Point mutations in a nanobody directed against an archaeal thioredoxin

The target, an archaeal thioredoxin, has the sequence: MSRPVLTDFFATWCGPCKMQTPILEELKEKLGEQVEIRKVDVDQNMEAAMKYGIRVVPTLIIEKDGEVKEKLEGVTRADALEQLLKPLIEEE

The starting nanobody (VHH) has the sequence: QVQLQESGGGLVQPGGSLRLSCAASGDVLSIQAVGWYRQSPGKQRELVATISVLGFLYHVYSVKGRFTISRENAKNAWYLQMNSLKPEDTGVYYCHATFYDGGDSWGQGTQVTVSS

Predicted starting complex, target first:
């Protein structure tokens, strides 16, 4: 499967991280199966956070075919994410 | 069971710097993260920055690049280094701790005034 993967690195103590969740739900409703959305709690998944160099939460990582395409620190709006994801969805 | 004591506030000119300190006592091993909130005149209290005991961070966009939050493990102390201060940074700054069990605790606040 060649769809892009968007991973939301978050923490439970991070109030602004909670704002990212409904944005990702809106994005998933719009893009459907064209994108895979994952959520990772950095305090429970330190190894994953270190792998991507995550220090700030929330951070979104967009990958395609195992290659990191975007690293976005802070709450990111659905329209911005859609603009970044659409070209990756259209790639083979 | 955790007490938080802020210090380091004061009057400073625009462009100046201050370093706020928050000392924790009591059941400090229960702390998951410590952050700083501020309340400007006529506004509600807003989150400025947070750091977890594991070192993960959040800071609000308006202070990015100007404020740095840090922790000194040996002293159970947290710091907010505030550089390039602006009049809109004026307010009461509160230390806030969150706990693994979901509770929280607040300090009493320290006044920061940025004025020429």
């Amino acid at each position: 499967m060649s769809r892009p993967v968007l991973t939301d690195f978050f923490a439970t103590w991070c109030g602004p991280c909670k704002m990212q969740t409904p944005i990702l739900e809106e994005l998933k409703e719009k893009l459907g199966e064209q994108v895979e959305i994952r959520k990772v709690d950095v305090d429970q998944n330190m190894e994953a956070a270190m792998k991507y160099g995550i220090r700030v939460v929330p951070t979104l990582i967009i990958e395609k075919d195992g290659e990191v395409k975007e690293k976005l620190e802070g709450v990111t709006r659905a329209d911005a994410l859609e603009q970044l994801l659409k070209p990756l969805i259209e790639e083979e | 069971q955790v007490q938080l004591q802020e210090s380091g506030g004061g009057l400073v000119q625009p462009g100046g710097s201050l370093r706020l300190s928050c000392a924790a006592s009591g059941d400090v091993l229960s702390i998951q993260a410590v952050g700083w909130y501020r309340q400007s005149p006529g506004k509600q209290r807003e989150l400025v920055a947070t750091i977890s005991v594991l070192g993960f961070l959040y800071h609000v966009y308006s202070v990015k690049g100007r404020f740095t939050i840090s922790r000194e493990n040996a002293k159970n102390a947290w710091y907010l280094q505030m550089n390039s201060l602006k009049p809109e940074d004026t307010g009461v700054y509160y230390c806030h701790a969150t706990f693994y069990d979901g509770g929280d605790s607040w300090g009493q606040g320290t006044q920061v005034t940025v004025s020429s």

The site lies beside the redox-active WCGPC motif of thioredoxin. It comprises the target's loop residues T12, W13, V42, D43, I54 to P58 and G74, together with P16, M46 and A49 in helices and E73 in a strand. The starting nanobody meets it mainly through CDR2, with further contacts from CDR1 and the framework. Residues are numbered sequentially along each chain, not by an antibody convention.

All structures are computed, and each effect comes from comparing predicted interfaces, not from measurement. Each mutant is compared with the parent sequence, meaning the best design so far, and mutations always refer to the nanobody.

1. L57F alters a CDR2 leucine that forms backbone-to-backbone hydrogen bonds with the target's R55 and V57 and rests against its V56. The mutation is predicted to be neutral, and the starting design remains the parent sequence. The phenylalanine keeps these interactions and adds side-chain contact with the target's R55, while the nanobody's Y58 reaches the target's P58. In this background the extra contacts bring no evident gain.

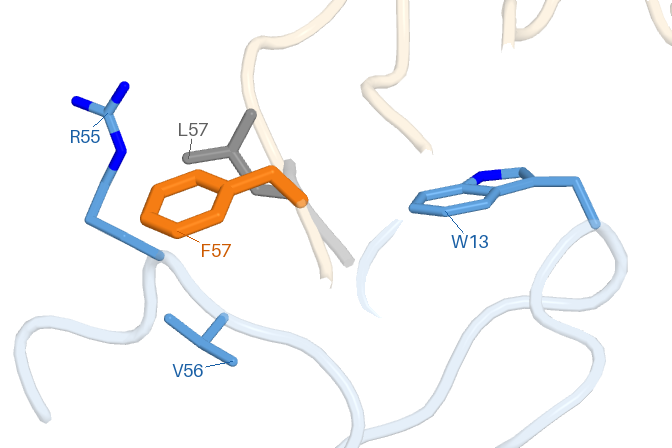
L57F near the target's W13, R55 and V56, with the old side chain in gray, the new one in orange and target residues in blue. Each close-up shows one of several predicted models, with close polar atoms joined by dashes; some don't hold up in repeat predictions, and the text doesn't count them.

2. L57I replaces the same leucine, which lies against the target's V56, with its β-branched isomer. No appreciable change in affinity is expected, and the mutation is not kept. Isoleucine loses the V56 contact but preserves the backbone hydrogen bonds. These bonds do not directly involve the side chain, which may explain why similar hydrophobic residues are interchangeable at this stage.

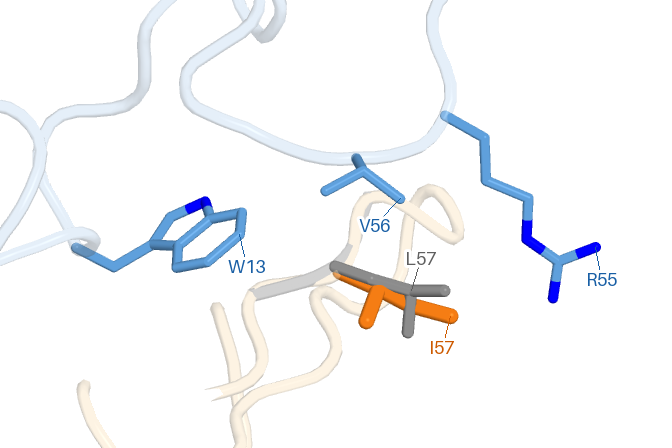
L57I beside the target's W13, R55 and V56.

3. L54N changes a CDR2 leucine that sits against the target's D43. The mutant is a better predicted binder and becomes the parent sequence. Asparagine forms a hydrogen bond to D43 and also contacts the target's M46. A side chain with a polar group is probably a more suitable neighbor for a carboxylate than a purely aliphatic one, and the contact with M46 may contribute as well.

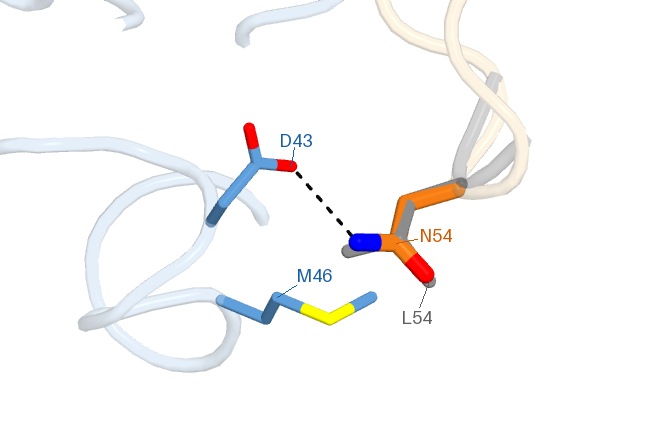
L54N with the target's D43 and M46.

4. S52G removes the side chain of a CDR2 serine in contact with the target's W13. This is expected to enhance affinity, and the mutation joins L54N in the parent sequence. Glycine makes only marginal contact with the tryptophan, so the gain does not come from a new interaction at this position. A plausible reading is that space here is tight, and that removing the serine lets the loop settle more comfortably around the indole ring.

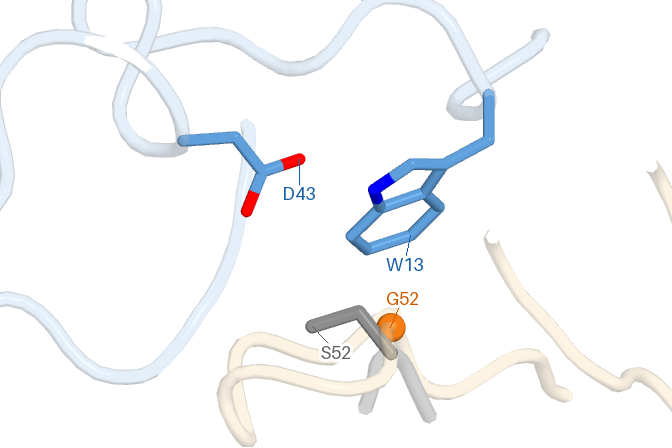
S52G next to the target's W13 and D43.

5. N54Y exchanges the asparagine that hydrogen-bonds to the target's D43 and touches its M46 for a large aromatic residue. The computed effect is negligible, so asparagine stays. Tyrosine lies against both target residues without the hydrogen bond, and the nanobody's L57 regains a contact with the target's V56 that had lapsed in the parent sequence. The hydrogen bond thus appears replaceable by packing. What asparagine and tyrosine share, and leucine lacked, is a polar group and contact with M46.

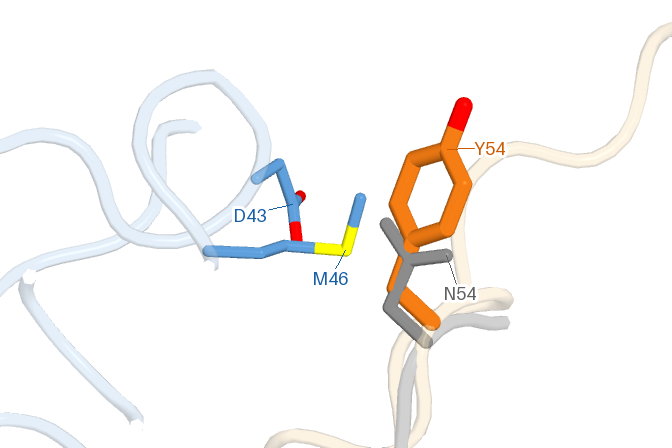
N54Y with the target's D43 and M46.

6. F56L modifies the CDR2 phenylalanine that is surrounded by the target's W13, V42, M46, A49, I54 and R55. The mutation is predicted to be strongly deleterious and is discarded. The mutant cannot be placed on the target with confidence, so its contacts are unknown. The phenyl ring occupies a largely hydrophobic pocket, and leucine, although also hydrophobic, probably lacks the size and flat shape needed to fill it.

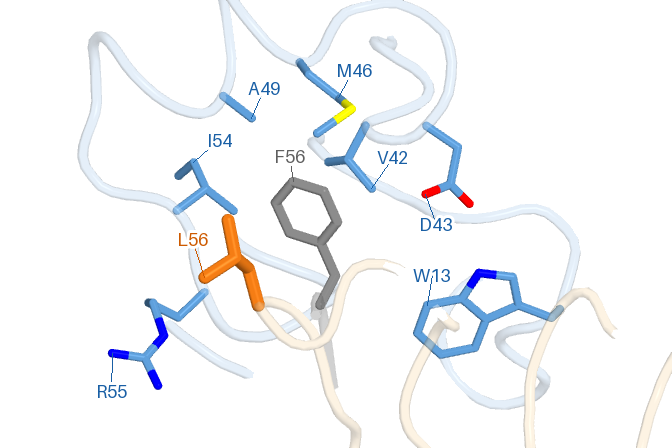
F56L laid onto the earlier design's pose, among the target's W13, V42, D43, M46, A49, I54 and R55.

7. T98I concerns a CDR3 threonine that only grazes the target's W13. The change is computed to be favorable and is carried forward with S52G and L54N. Isoleucine makes fuller contact with the tryptophan. It retains the β-branching of threonine but offers a longer, entirely nonpolar surface, which plausibly suits the indole ring in this background.

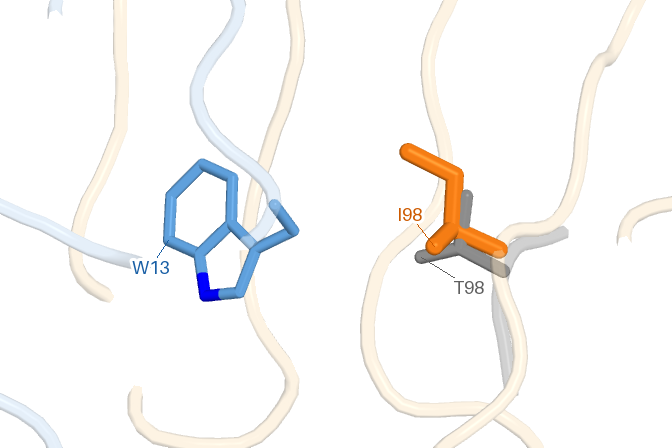
T98I beside the target's W13.

8. Q32K places a positive charge in CDR1, where glutamine now forms a hydrogen bond to the target's T12 and lies along its W13. Predicted affinity is essentially unchanged, and glutamine is retained. Lysine reproduces both interactions. Each residue has a flexible aliphatic stem ending in a hydrogen-bond donor, which may be all the position requires; the charge brings no apparent advantage.

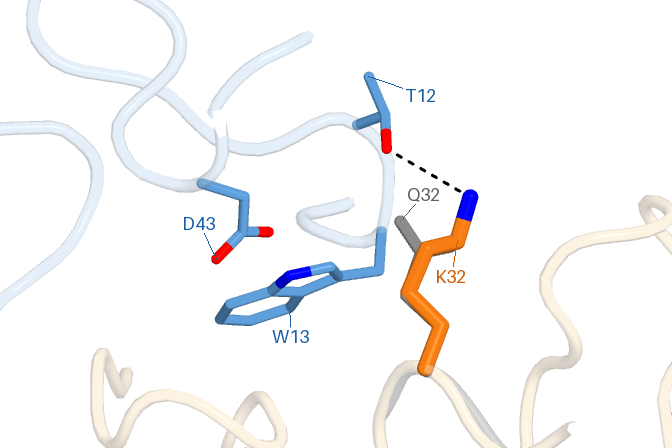
Q32K near the target's T12, W13 and D43.

9. L57F is now tested in the parent sequence carrying S52G, L54N and T98I, where the leucine's contacts are limited to its backbone hydrogen bonds with the target's R55 and V57. This time the mutation is predicted to be beneficial, and it is adopted. Phenylalanine keeps the bonds and lays its ring against the target's R55 and V56. The contrast with mutant 1 may arise because the leucine there already touched V56, whereas here the ring supplies packing that was missing. The value of a mutation can therefore depend on the sequence around it.

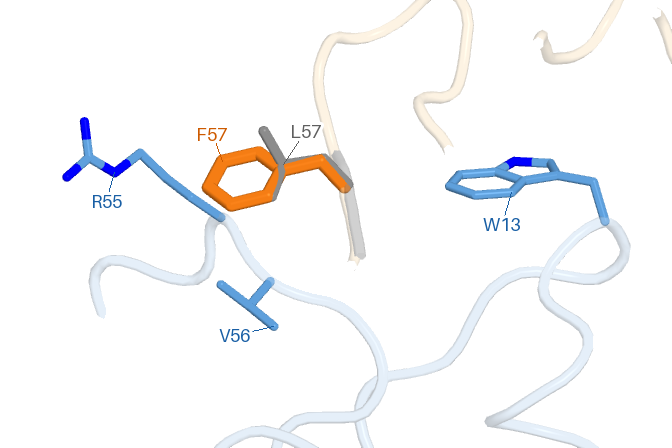
L57F in the later background, with the target's W13, R55 and V56.

10. G55T adds a β-branched side chain to a CDR2 glycine that scarcely contacts the target's R55. The mutant is a far poorer predicted binder and is set aside. No reliable binding mode emerges, and the glycine's slight contact does not explain so large an effect. Glycine can adopt backbone angles that are unfavorable for threonine, so it may be needed to shape the turn that presents the nanobody's F56 and F57.

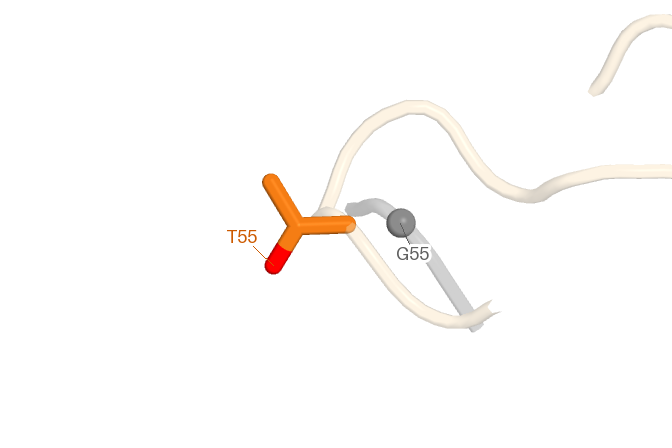
G55T, with no target residue close enough to be drawn.

11. I98T restores the original CDR3 threonine in place of the isoleucine that rests on the target's W13. The reversion is predicted to be neutral, and the parent sequence keeps isoleucine. Contact with the tryptophan becomes marginal again, yet the gain seen in mutant 7 is not mirrored by a loss. With the nanobody's F57 in place, the interface may depend less on this contact, so the advantage of isoleucine should be regarded as conditional.

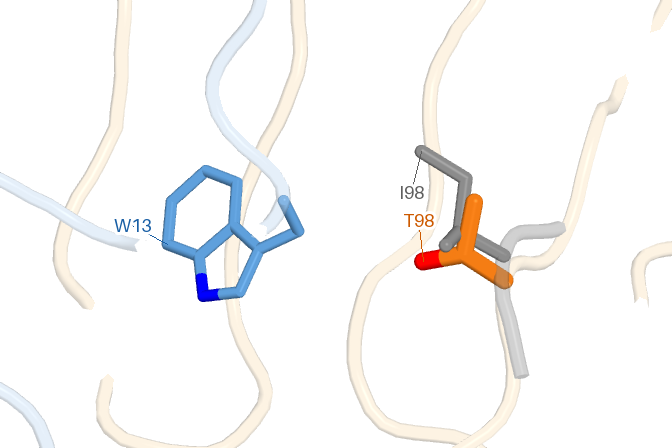
I98T beside the target's W13.

12. G52V introduces a branched hydrophobic side chain at the CDR2 glycine that lies just within reach of the target's W13. A large reduction in affinity is expected, and glycine is kept. The prediction yields no trustworthy complex for this mutant. Since even serine is less favorable than glycine here, valine probably crowds the tryptophan or distorts the loop.

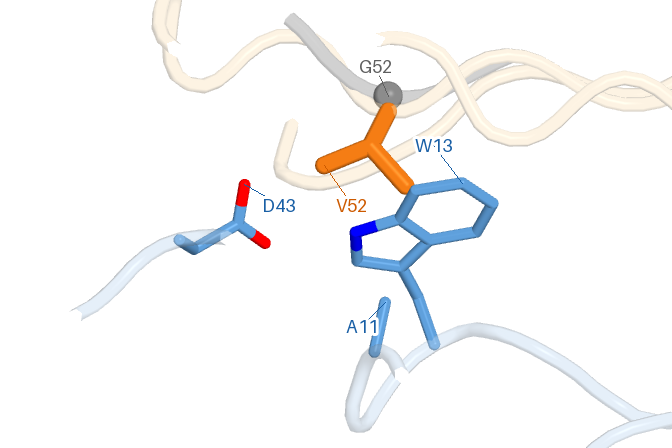
G52V laid onto the earlier design's pose, near the target's A11, W13 and D43.

13. F57G removes the CDR2 ring that covers the target's R55 and V56, at the position whose backbone pairs with the target's R55 and V57. This is computed to be highly unfavorable, and the parent sequence is unchanged. The backbone hydrogen bonds persist, but the side-chain contacts disappear, so the bonds alone are evidently insufficient. Because leucine and isoleucine are tolerated with little or no packing, glycine may also do harm by making this strand-like segment too flexible.

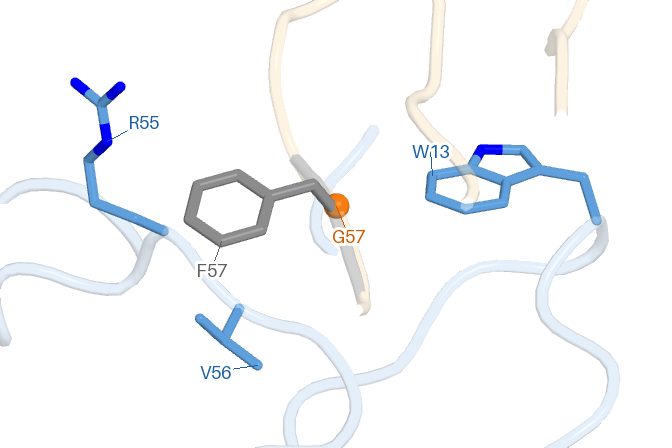
F57G with the target's W13, R55 and V56.

14. G52W puts the largest side chain at the glycine that lightly brushes the target's W13. The mutation is predicted to be severely deleterious and is not retained. As with valine, the arrangement of the two proteins is too uncertain for contacts to be assigned. The series of glycine, serine, valine and tryptophan is consistent with a position that has almost no room for a side chain.

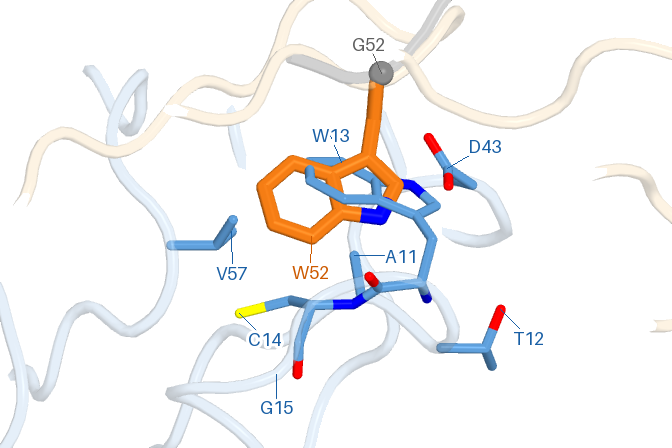
G52W laid onto the earlier design's pose, amid the target's A11, T12, W13, C14, G15, D43 and V57.

15. F57W enlarges the aromatic ring that contacts the target's R55 and V56. The mutant is a poorer predicted binder, so phenylalanine remains. Tryptophan preserves the backbone hydrogen bonds and the V56 contact but no longer lies against R55, and the nanobody's neighboring F56 loses its contact with the target's V57. The bulkier indole seems to fit less well and may shift the adjacent ring in its pocket.

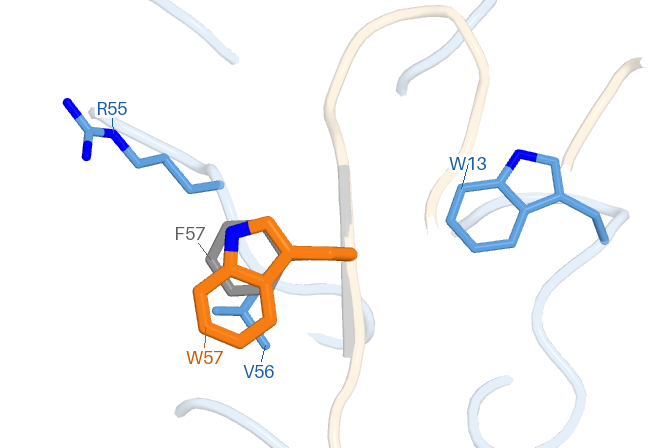
F57W with the target's W13, R55 and V56.

16. Q32Y substitutes an aromatic residue for the CDR1 glutamine that hydrogen-bonds to the target's T12 and touches its W13. This is expected to reduce affinity, and the mutation is dropped. Tyrosine keeps both interactions and even adds a hydrogen bond to the target's D43, so the contacts do not account for the result. One possibility is that the rigid ring is harder to accommodate than the flexible chains of glutamine and lysine.

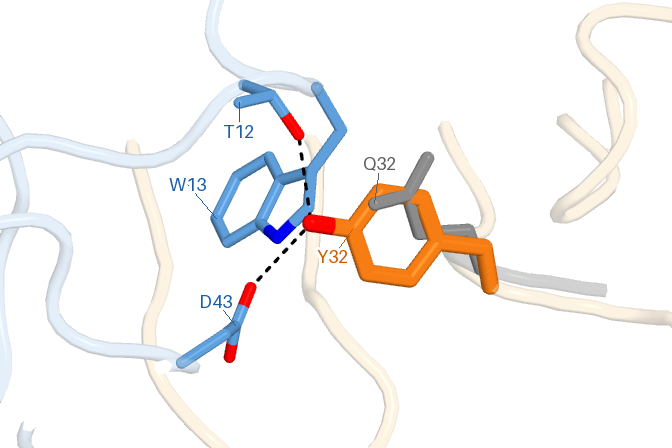
Q32Y near the target's T12, W13 and D43.

17. F56G deletes the CDR2 side chain that now contacts the target's W13, V42, M46, A49, I54, R55 and V57. Affinity is expected to fall sharply, and the mutant is rejected. Glycine retains only a faint contact with the target's R55, and the nanobody's F57 loses its backbone hydrogen bond to that residue. The ring therefore appears both to fill the pocket and to hold the neighboring backbone against the target.

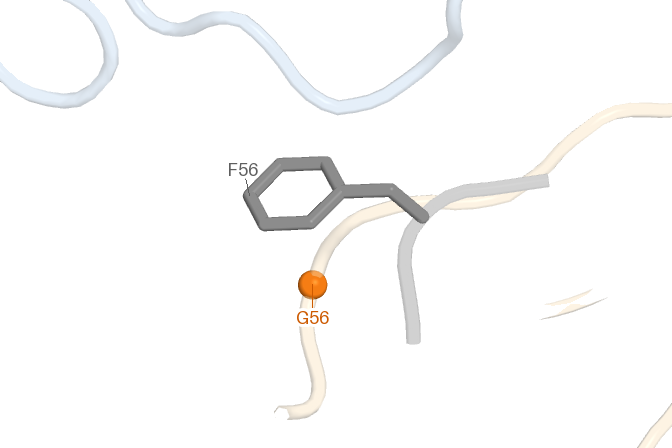
F56G with the old binder laid onto the new pose, where no target residue is close enough to be drawn.

18. F56S puts a small polar residue in place of the same phenylalanine, in the pocket bordered by the target's W13, V42, M46 and I54. The mutation is computed to be very unfavorable, and phenylalanine is kept. Serine touches only W13. Elsewhere, the nanobody's framework residue L47 loses contact with the target's P16, and its I98 with the target's W13. These wider losses suggest that the whole nanobody shifts when the pocket is left unfilled.

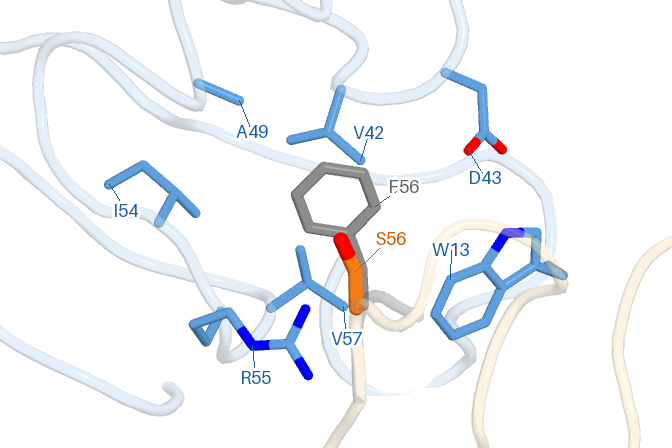
F56S among the target's W13, V42, D43, A49, I54, R55 and V57.

The best design overall is mutant 9, which combines S52G, L54N, L57F and T98I. It is a far better predicted binder than the starting nanobody, and its interface is modelled with confidence. Its sequence is: QVQLQESGGGLVQPGGSLRLSCAASGDVLSIQAVGWYRQSPGKQRELVATIGVNGFFYHVYSVKGRFTISRENAKNAWYLQMNSLKPEDTGVYYCHAIFYDGGDSWGQGTQVTVSS

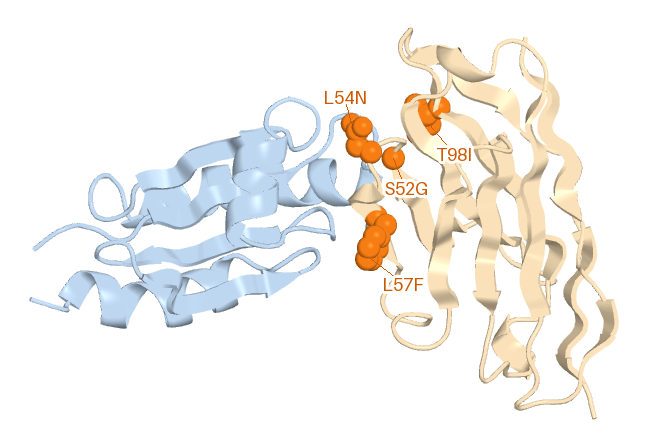
The whole final complex, with the target in pale blue, the nanobody in pale orange and the side chains that differ from the start as orange spheres.

The predictions favor a binder anchored by CDR2. Its F56 fills the pocket formed by the target's W13, V42, M46, A49, I54, R55 and V57, and none of leucine, serine or glycine can stand in for it. Next to it, position 57 pairs its backbone with the target's R55 and V57 and is best served by phenylalanine, whose ring covers the target's R55 and V56. Position 54 favors a residue with a polar group that reaches the target's D43 and M46, either asparagine or tyrosine.

Around the target's W13, the favored design places Q32, A33, T50 and I98, while its L47 and Y58 meet the target's P16. Position 32 suits a flexible hydrogen-bond donor directed at the target's T12, such as glutamine or lysine, and isoleucine at position 98 helps only in some backgrounds. The predictions argue against side chains at position 52, threonine in place of G55, a smaller residue at position 56, glycine or tryptophan at position 57, and tyrosine at position 32.